# Side chain by side chain: a minibinder for a Flavobacterium NERD domain protein

The starting design is a 65-residue minibinder that lays its first helix along a largely helical face of its target, a NERD domain-containing protein from Flavobacterium.

Target sequence: MSNATIDLLDKHLKRKTLKALSLNDNHTKHQLSVEHLINSDKECFDFDNFDKKNCTVDALEFSLDTYYLIEFKDERVYNFSHNWQKTMEIISKVFQSINEIIKLYLKNNISKIEFYSKKIEVVVVFSSLKSTDFNDFKTLQTILTEKYGNFFEIDILNEKMFIEDYLNTNKVGI

Starting binder: NDTIPEKEFQFLVLQAMIIIEYAKSKGGTVQDGVDQSRKTLKRFEVSPKVAERIIDEALRKLAAR

Co-folded model of the target and the binder:
């Protein structure tokens, strides 16, 4: 990735704490809902589209070789692994997020090759309070990987695993 | 000539397939999804000739599933 591309992403996108990025506006309406899925002051890029349709994933991070597209879901994993409509919503958000990055590059005379030369890792984080059966996590990961694994690395996990695998390892968050 | 890198082509084919499937899931037709795919591809500066190749391949893959 070129320095100009790094500078563009840093200038265009704003960082917020993962606490803020994982805020659940409806936490008081559901018995098992939490206010913040990720209780961390580490920061990621806020990817939320100001159009308020929430057509993109919640957060973006990147390295020299990888884009991390991160979605926070305070819902049961079972609802996604057993409902094609819900599964399609995840993938639609991933593609809309990619479209926003490519649109930004084109506006700034950056080649689309700057995007397509990197790996794309899709990380979907579900509540450990609402989803306790890891077989449901593995089922959803298998479904998405079988369909889209040629294009995306896909990781379906709860907030505890996300902290261990992405935050504590400094793959995501500053 | 209207050439496109293979990785970009395969990504855009997958995107077109998803747009078409999503249109159908919302009660639309395959043609509604095709029309939306054309608009999206034009917006991202894909030539009409390449866009039709992408849509044709997407339709072929959906029919073969």
């Amino acid at each position: 990735m070129s320095n100009a591309t790094i500078d563009l992403l840093d200038k265009h996108l704003k960082r917020k704490t993962l606490k803020a990025l994982s805020l659940n506006d409806n936490h008081t309406k559901h018995q098992l809902s939490v206010e913040h899925l990720i209780n961390s002051d580490k920061e990621c890029f806020d990817f939320d589209n100001f159009d308020k349709k929430n057509c993109t994933v919640d957060a973006l991070e990147f390295s020299l070789d990888t884009y991390y597209l991160i979605e926070f879901k305070d819902e049961r994993v079972y609802n996604f692994s057993h409902n094609w409509q819900k599964t399609m919503e995840i993938i639609s958000k991933v593609f809309q997020s990619i479209n926003e990055i490519i649109k930004l590059y084109l506006k700034n005379n950056i080649s689309k090759i700057e995007f397509y030369s990197k790996k794309i890792e899709v990380v979907v984080v579900f509540s450990s309070l609402k989803s306790t059966d890891f077989n449901d996590f593995k089922t959803l990961q298998t479904i998405l990987t079988e369909k889209y694994g040629n294009f995306f690395e896909i990781d379906i996990l709860n907030e505890k695993m996300f902290i261990e695998d992405y935050l504590n390892t400094n793959k995501v968050g500053i | 000539n209207d050439t496109i890198p293979e990785k970009e082509f395969q990504f855009l084919v997958l995107q077109a397939m998803i747009i078409i499937e999503y249109a159908k899931s919302k009660g639309g037709t395959v043609q509604d999804g095709v029309d939306q795919s054309r608009k999206t591809l034009k917006r991202f500066e894909v030539s009409p000739k390449v866009a039709e190749r992408i849509i044709d391949e997407a339709l072929r893959k959906l029919a073969a599933r």

On that first helix, the binder's F11, L14, Q15 and I18 gather around the target's F95. To one side, the binder's K7 and E8 meet target Y116, and to the other its Y22 rests on target M88. The second helix contributes F44, which lies against the target's N99 and I102.

All structures and binding outcomes here are computer predictions, and none has been measured.

## 1. What do K7I and F44D do together?

The binder's K7 lies against target Y116 and hydrogen-bonds to its backbone. F44 covers the target's N99 and I102, with a hydrogen bond from its own backbone to target K112.

The design ranks worse than the start. The model cannot place it reliably, so there are no new contacts to read. Lost packing or hydrogen bonding could be responsible, but neither mutation can be singled out.

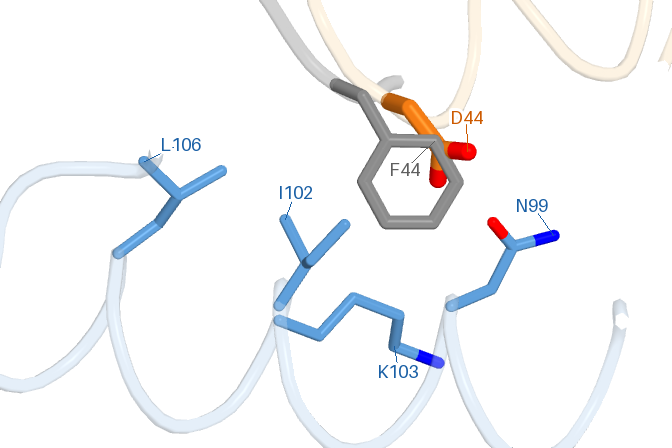
F44D beside target N99, I102, K103 and L106, with the old side chain in gray, the new one in orange and target residues in blue. Dashes in these pictures mark polar contacts in a single prediction; some don't hold up in repeat predictions, and the text doesn't count them.

## 2. How does Q10G fare?

Q10, on the binder's first helix, leans on target F151, and glycine removes its side chain altogether.

Computed binding stays about level, so the start remains the working design. G10 only grazes F151, which suggests that the glutamine's packing adds little.

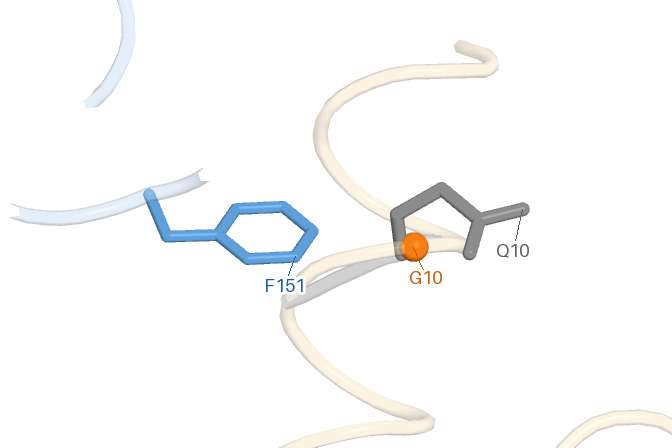
Q10G next to target F151.

## 3. What follows from pairing E8I with L14Y?

The binder's E8 forms a salt bridge with target K112 and touches Y116. L14 sits among the target's aromatic F95, Y148 and F151.

The calculation disfavors the pair and gives it no dependable binding position. Isoleucine cannot keep the salt bridge, and tyrosine may crowd the rings, so either could contribute.

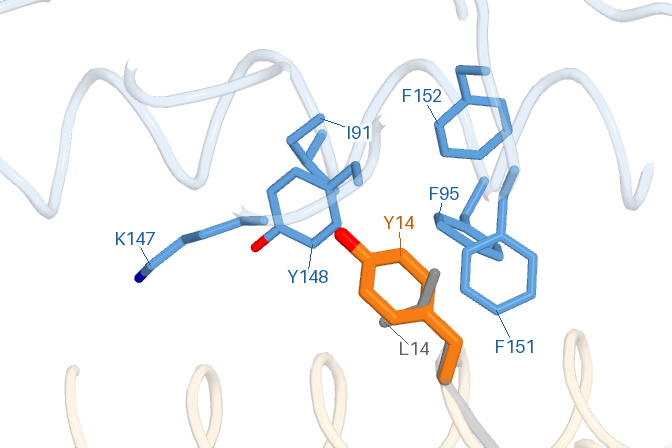
L14Y laid onto the earlier design's pose, among target I91, F95, Y148, F151 and F152.

## 4. What about L14M?

Here the same leucine, set between target F95, Y148 and F151, becomes a flexible methionine.

The ranking hardly moves, and leucine stays. M14 keeps Y148 and F151 but loses its packing on F95, so the position seems to allow some variation among medium-sized nonpolar side chains.

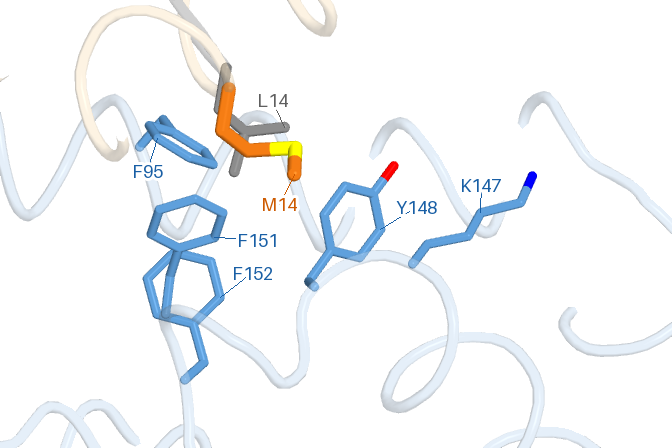
L14M with target F95, K147, Y148, F151 and F152.

## 5. How do Q15S and F44E play out?

The binder's Q15 rests on target F95 and hydrogen-bonds to N99, while F44 contacts N99 and I102 from the second helix.

Together the mutations are predicted to impair binding, and the modelled complex is uncertain. Serine may be too short to reach N99, and glutamate may sit poorly by nonpolar I102, but this design cannot separate the effects.

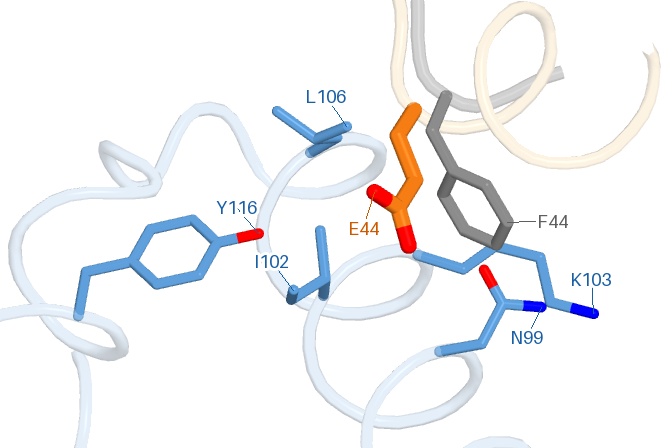
F44E near target N99, I102, K103, L106 and Y116.

## 6. Does Y22V change the picture?

Late in the binder's first helix, Y22 lays its ring on target M88.

With valine there, the design ranks about the same and is not carried forward. V22 merely brushes the target's W84, M88 and S92, so close packing at this edge appears dispensable in the starting design.

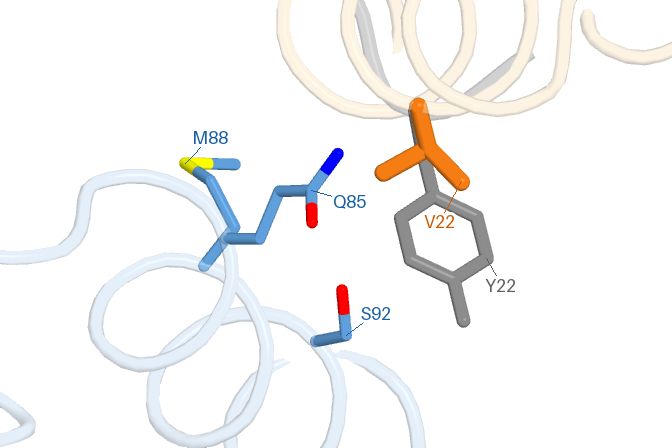
Y22V facing target Q85, M88 and S92.

## 7. What happens with F44L?

This mutation swaps the binder's aromatic ring against target N99 and I102 for a smaller, branched hydrocarbon.

Computed binding goes up sharply, and F44L enters the working design. L44 touches the same two residues, though the backbone hydrogen bond to target K112 is absent. The contacts alone do not explain the gain; leucine may simply fit this surface more comfortably.

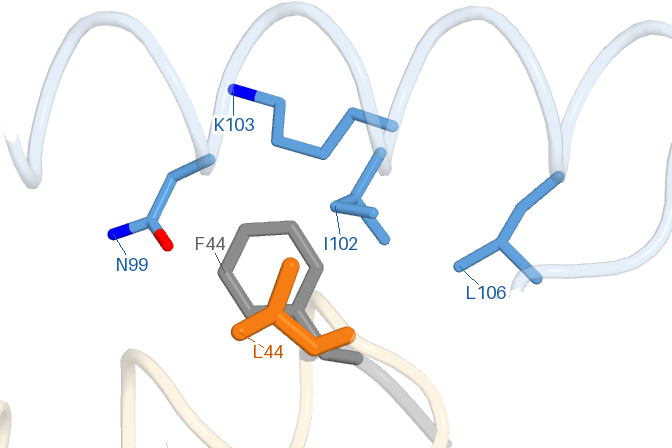
F44L against target N99, I102, K103 and L106.

## 8. Where does L44Y lead?

The binder's new leucine, lying on target N99 and I102, gives way to a ring tipped with a hydroxyl.

This design ranks far worse. Y44 touches the target's N99 and K103 but leaves I102, consistent with a site where aromatic rings settle less well than leucine.

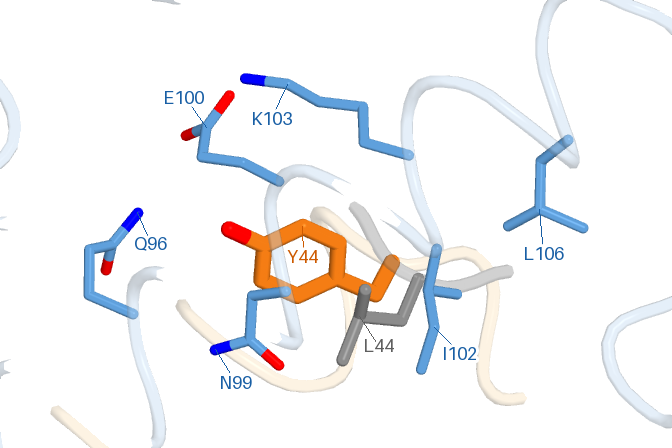
L44Y with target Q96, N99, E100, I102, K103 and L106.

## 9. And what of L44E?

This time the leucine contacting target N99 and I102 becomes a negatively charged glutamate, with no accompanying mutation.

The change is expected to hurt badly, and no reliable pose emerges. Although target K103 is nearby, the likely problem is the cost of drawing a carboxylate out of water to lie against I102.

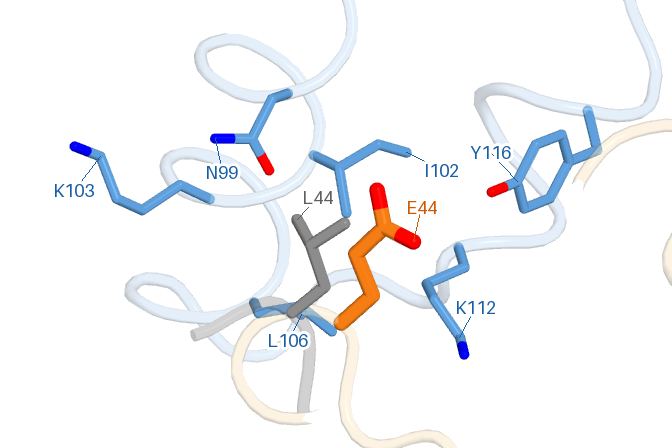
L44E amid target N99, I102, K103, L106, K112 and Y116.

## 10. What does Q15L do?

The binder's Q15 both touches target F95 and hydrogen-bonds to N99. Leucine has similar bulk without the amide.

Computed binding drops steeply. L15 still meets F95, but the N99 bond is gone, and binder E8 no longer packs against target K112. The amide plausibly helps hold the helix in register.

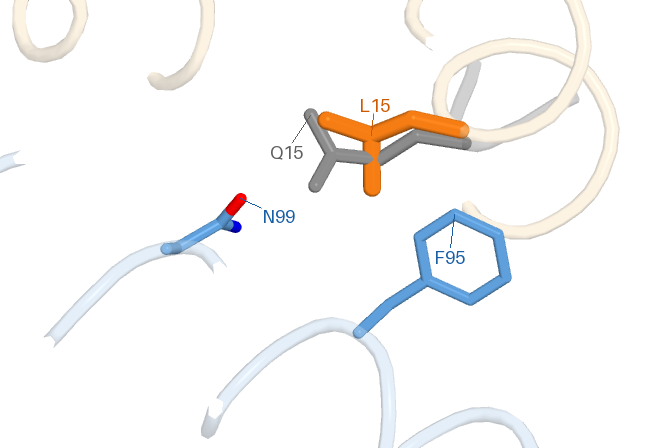
Q15L beside target F95 and N99.

## 11. How does Q15I compare?

Isoleucine, which branches close to the backbone, now replaces the glutamine that spans target F95 and N99.

The calculation strongly disfavors it relative to the working design and leaves the binder's placement unresolved. Like leucine, isoleucine has no side-chain hydrogen bond to offer N99, which may be the shared cause.

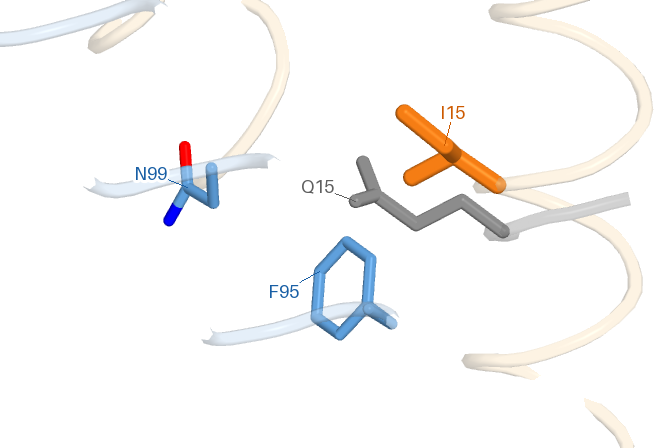
Q15I beside target F95 and N99.

## 12. What is the effect of F11W?

In the working design, F11 occupies a hydrophobic patch formed by target F95, I98, Y116, F151 and F152. Tryptophan enlarges the ring system.

The design ranks worse. W11 keeps all those neighbors and adds target I120, so lost contacts are not the explanation. The larger ring may be awkward to accommodate.

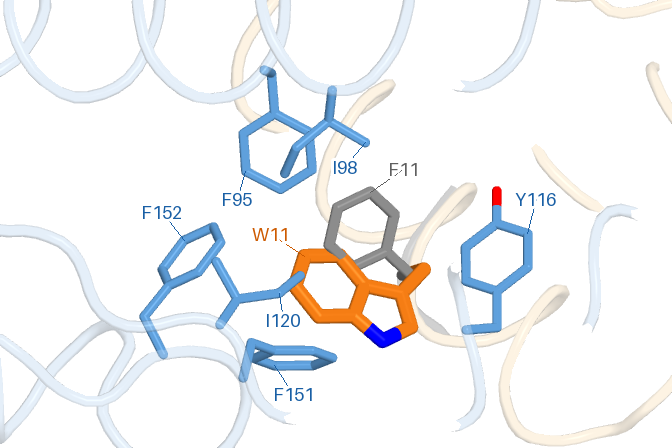
F11W among target F95, I98, Y116, I120, F151 and F152.

## 13. What comes of E45Y?

E45, in the loop after the binder's second helix, rests against target L106.

Tyrosine here is predicted to impair binding severely. Y45 still touches L106, so the contacts offer no clear reason. One possibility is that a negative charge suits a region flanked by the target's K103 and K112.

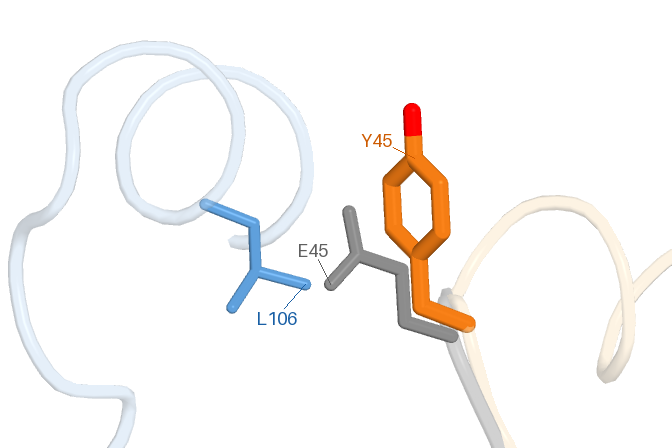
E45Y next to target L106.

## 14. How do E8K and E45H fare as a pair?

Both mutations replace binder glutamates: E8, which touches target Y116 and forms a salt bridge with K112, and E45, which lies on target L106.

Computed binding falls a long way. The binder adopts a different pose, in which neither K8 nor H45 holds a consistent target contact. Repulsion between K8 and target K112 is plausible, though losing E45 could matter too.

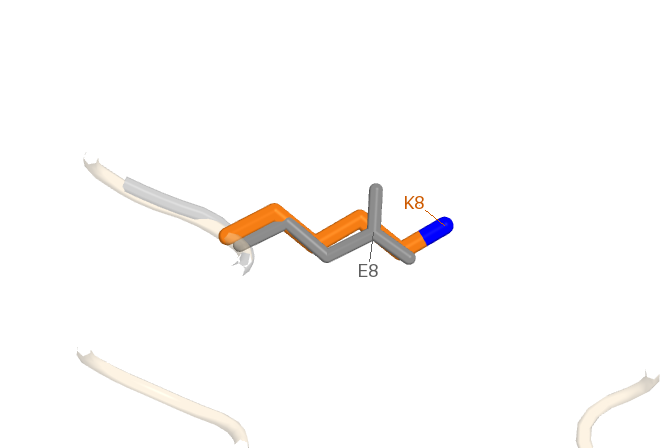
E8K with the old binder laid onto the new pose, where no target residue is close enough to be drawn.

## 15. What does F11M bring?

The binder's phenylalanine among target F95, I98, Y116, F151 and F152 becomes a slimmer, unbranched methionine.

The calculation strongly favors it, and F11M joins F44L in the working design. M11 gives up F95 and I98, keeps the others and reaches target I120. Binder K7 also gains a hydrogen bond to the backbone of target K118. Since tryptophan reaches I120 too, that contact alone is an unlikely explanation; a flexible chain may let the helix seat better.

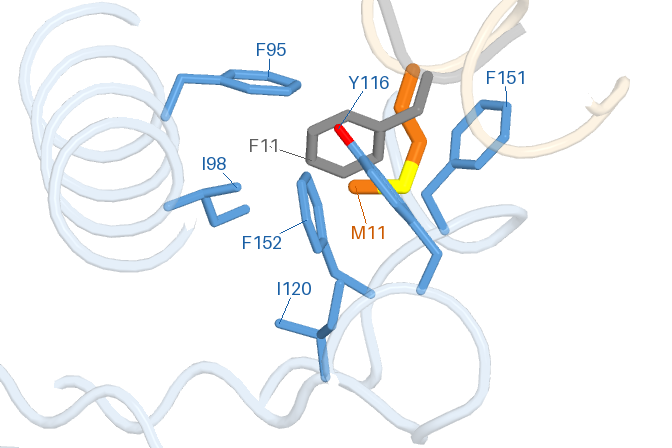
F11M among target F95, I98, Y116, I120, F151 and F152.

## 16. How does Q15L behave alongside M11?

With methionine now a helical turn away, the binder's Q15 still contacts target F95 and hydrogen-bonds to N99.

Leucine again ranks far worse, this time without a trustworthy pose. The apparent need for the amide holds with either residue at position 11.

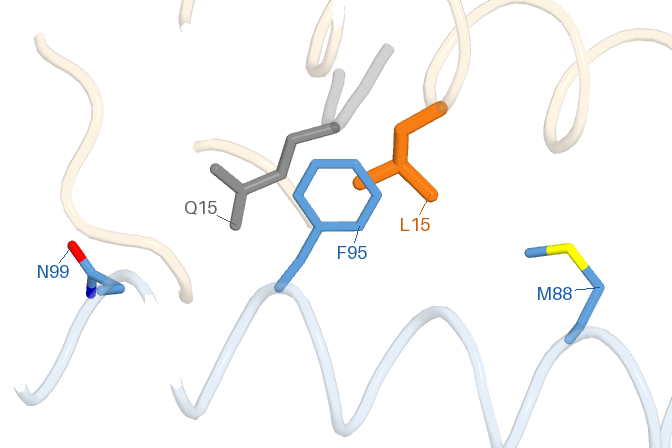
Q15L with target M88, F95 and N99.

## 17. What happens when I18F accompanies R43E?

I18, on the binder's first helix, touches target I91, S92, F95 and Y148. R43, on the second, only skims the target's similarly charged K103.

The pair is predicted to improve binding, and both mutations are kept. F18 trades Y148 for target M88, while E43 forms a salt bridge with K103. Elsewhere, binder Y22 reaches target S92, binder S25 hydrogen-bonds to target Q85, and the L44 backbone bonds to target K112. Ring packing and complementary charge may both help, but neither mutation is tested alone.

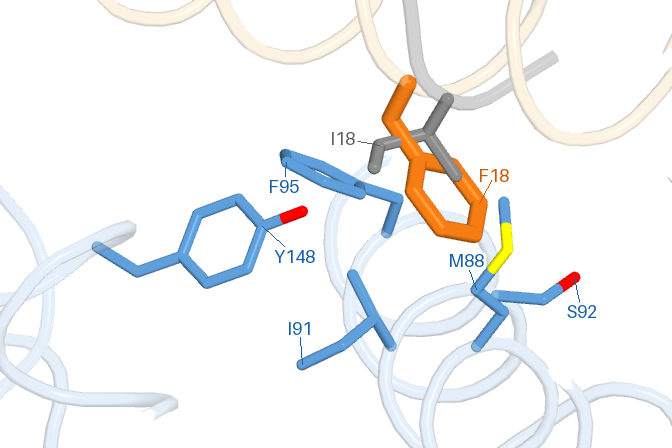
I18F against target M88, I91, S92, F95 and Y148.

## 18. Does K7V make a difference?

The binder's K7 now lies along target Y116 and hydrogen-bonds to the backbones of Y116 and K118.

Computed binding is essentially unchanged, and lysine stays. V7 makes only glancing contact with target Y116 and F151. The lysine's hydrogen bonds may add little because water can satisfy the same groups.

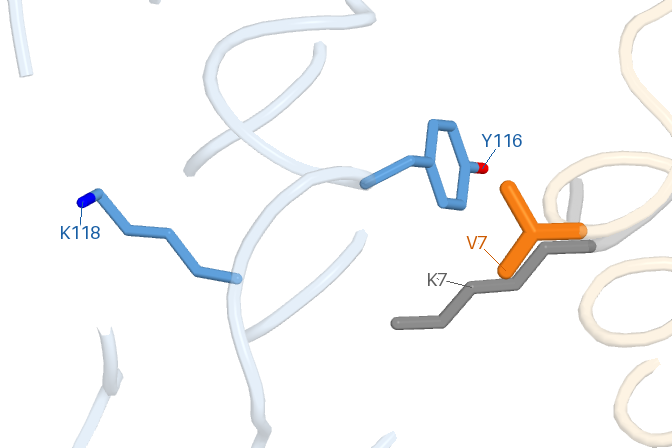
K7V near target Y116 and K118.

## 19. How does V46I turn out?

V46, in the binder's loop, scarcely reaches target K112, and isoleucine adds one carbon.

The two designs rank about equally, so valine remains. I46 is just as peripheral, and the bond from the binder's L44 backbone to K112 disappears, suggesting that it is not essential.

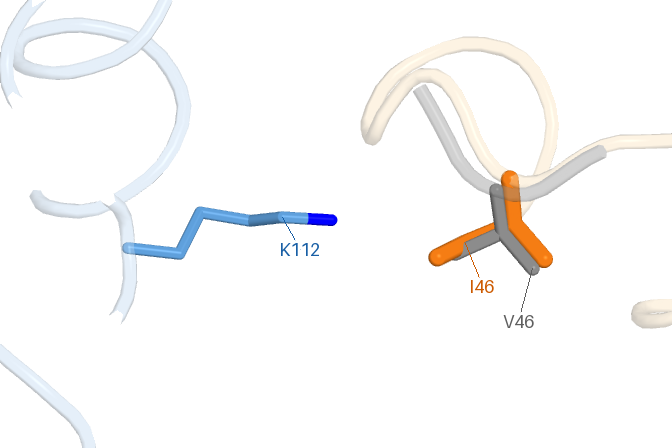
V46I near target K112.

## What this target wants from a binder

The best design overall comes from design 17. It carries F11M, I18F, R43E and F44L, ranks far better than the start and has a confidently predicted interface.

Final binder: NDTIPEKEFQMLVLQAMFIIEYAKSKGGTVQDGVDQSRKTLKELEVSPKVAERIIDEALRKLAAR

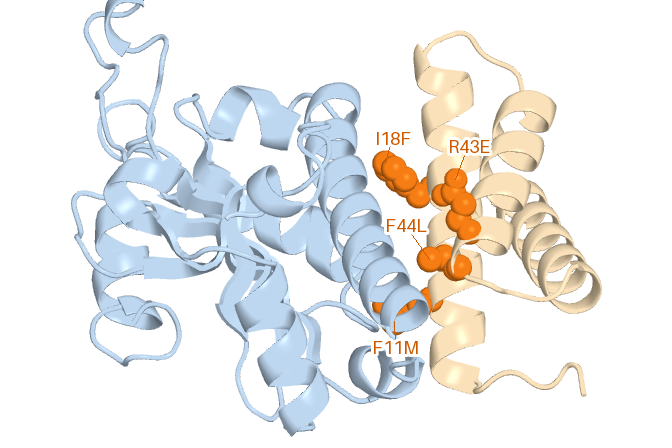
The final complex, with the target in pale blue, the binder in pale orange and side chains that differ from the start as orange spheres.

The predictions favor moderately sized nonpolar side chains at two binder positions: methionine at 11, against target Y116, I120, F151 and F152, and leucine at 44, against target N99 and I102. Aromatic rings rank lower at both, as does glutamate at 44. Between them, the calculation favors glutamine at 15, with its hydrogen bond to N99, over leucine or isoleucine.

Around this core, the favored design sets binder E8 against target K112, E43 against target K103 and E45 beside target L106, while F18 extends the packing to target M88. Support for F18 and E43 is joint, and E8 is only ever changed alongside another residue. Leucine and methionine rank alike at 14, and positions 7, 10, 22 and 46 tolerate the single mutations tried.

The predictions argue against adding bulk at 11 or 44, removing the amide at 15, or giving up the glutamates at 8 and 45.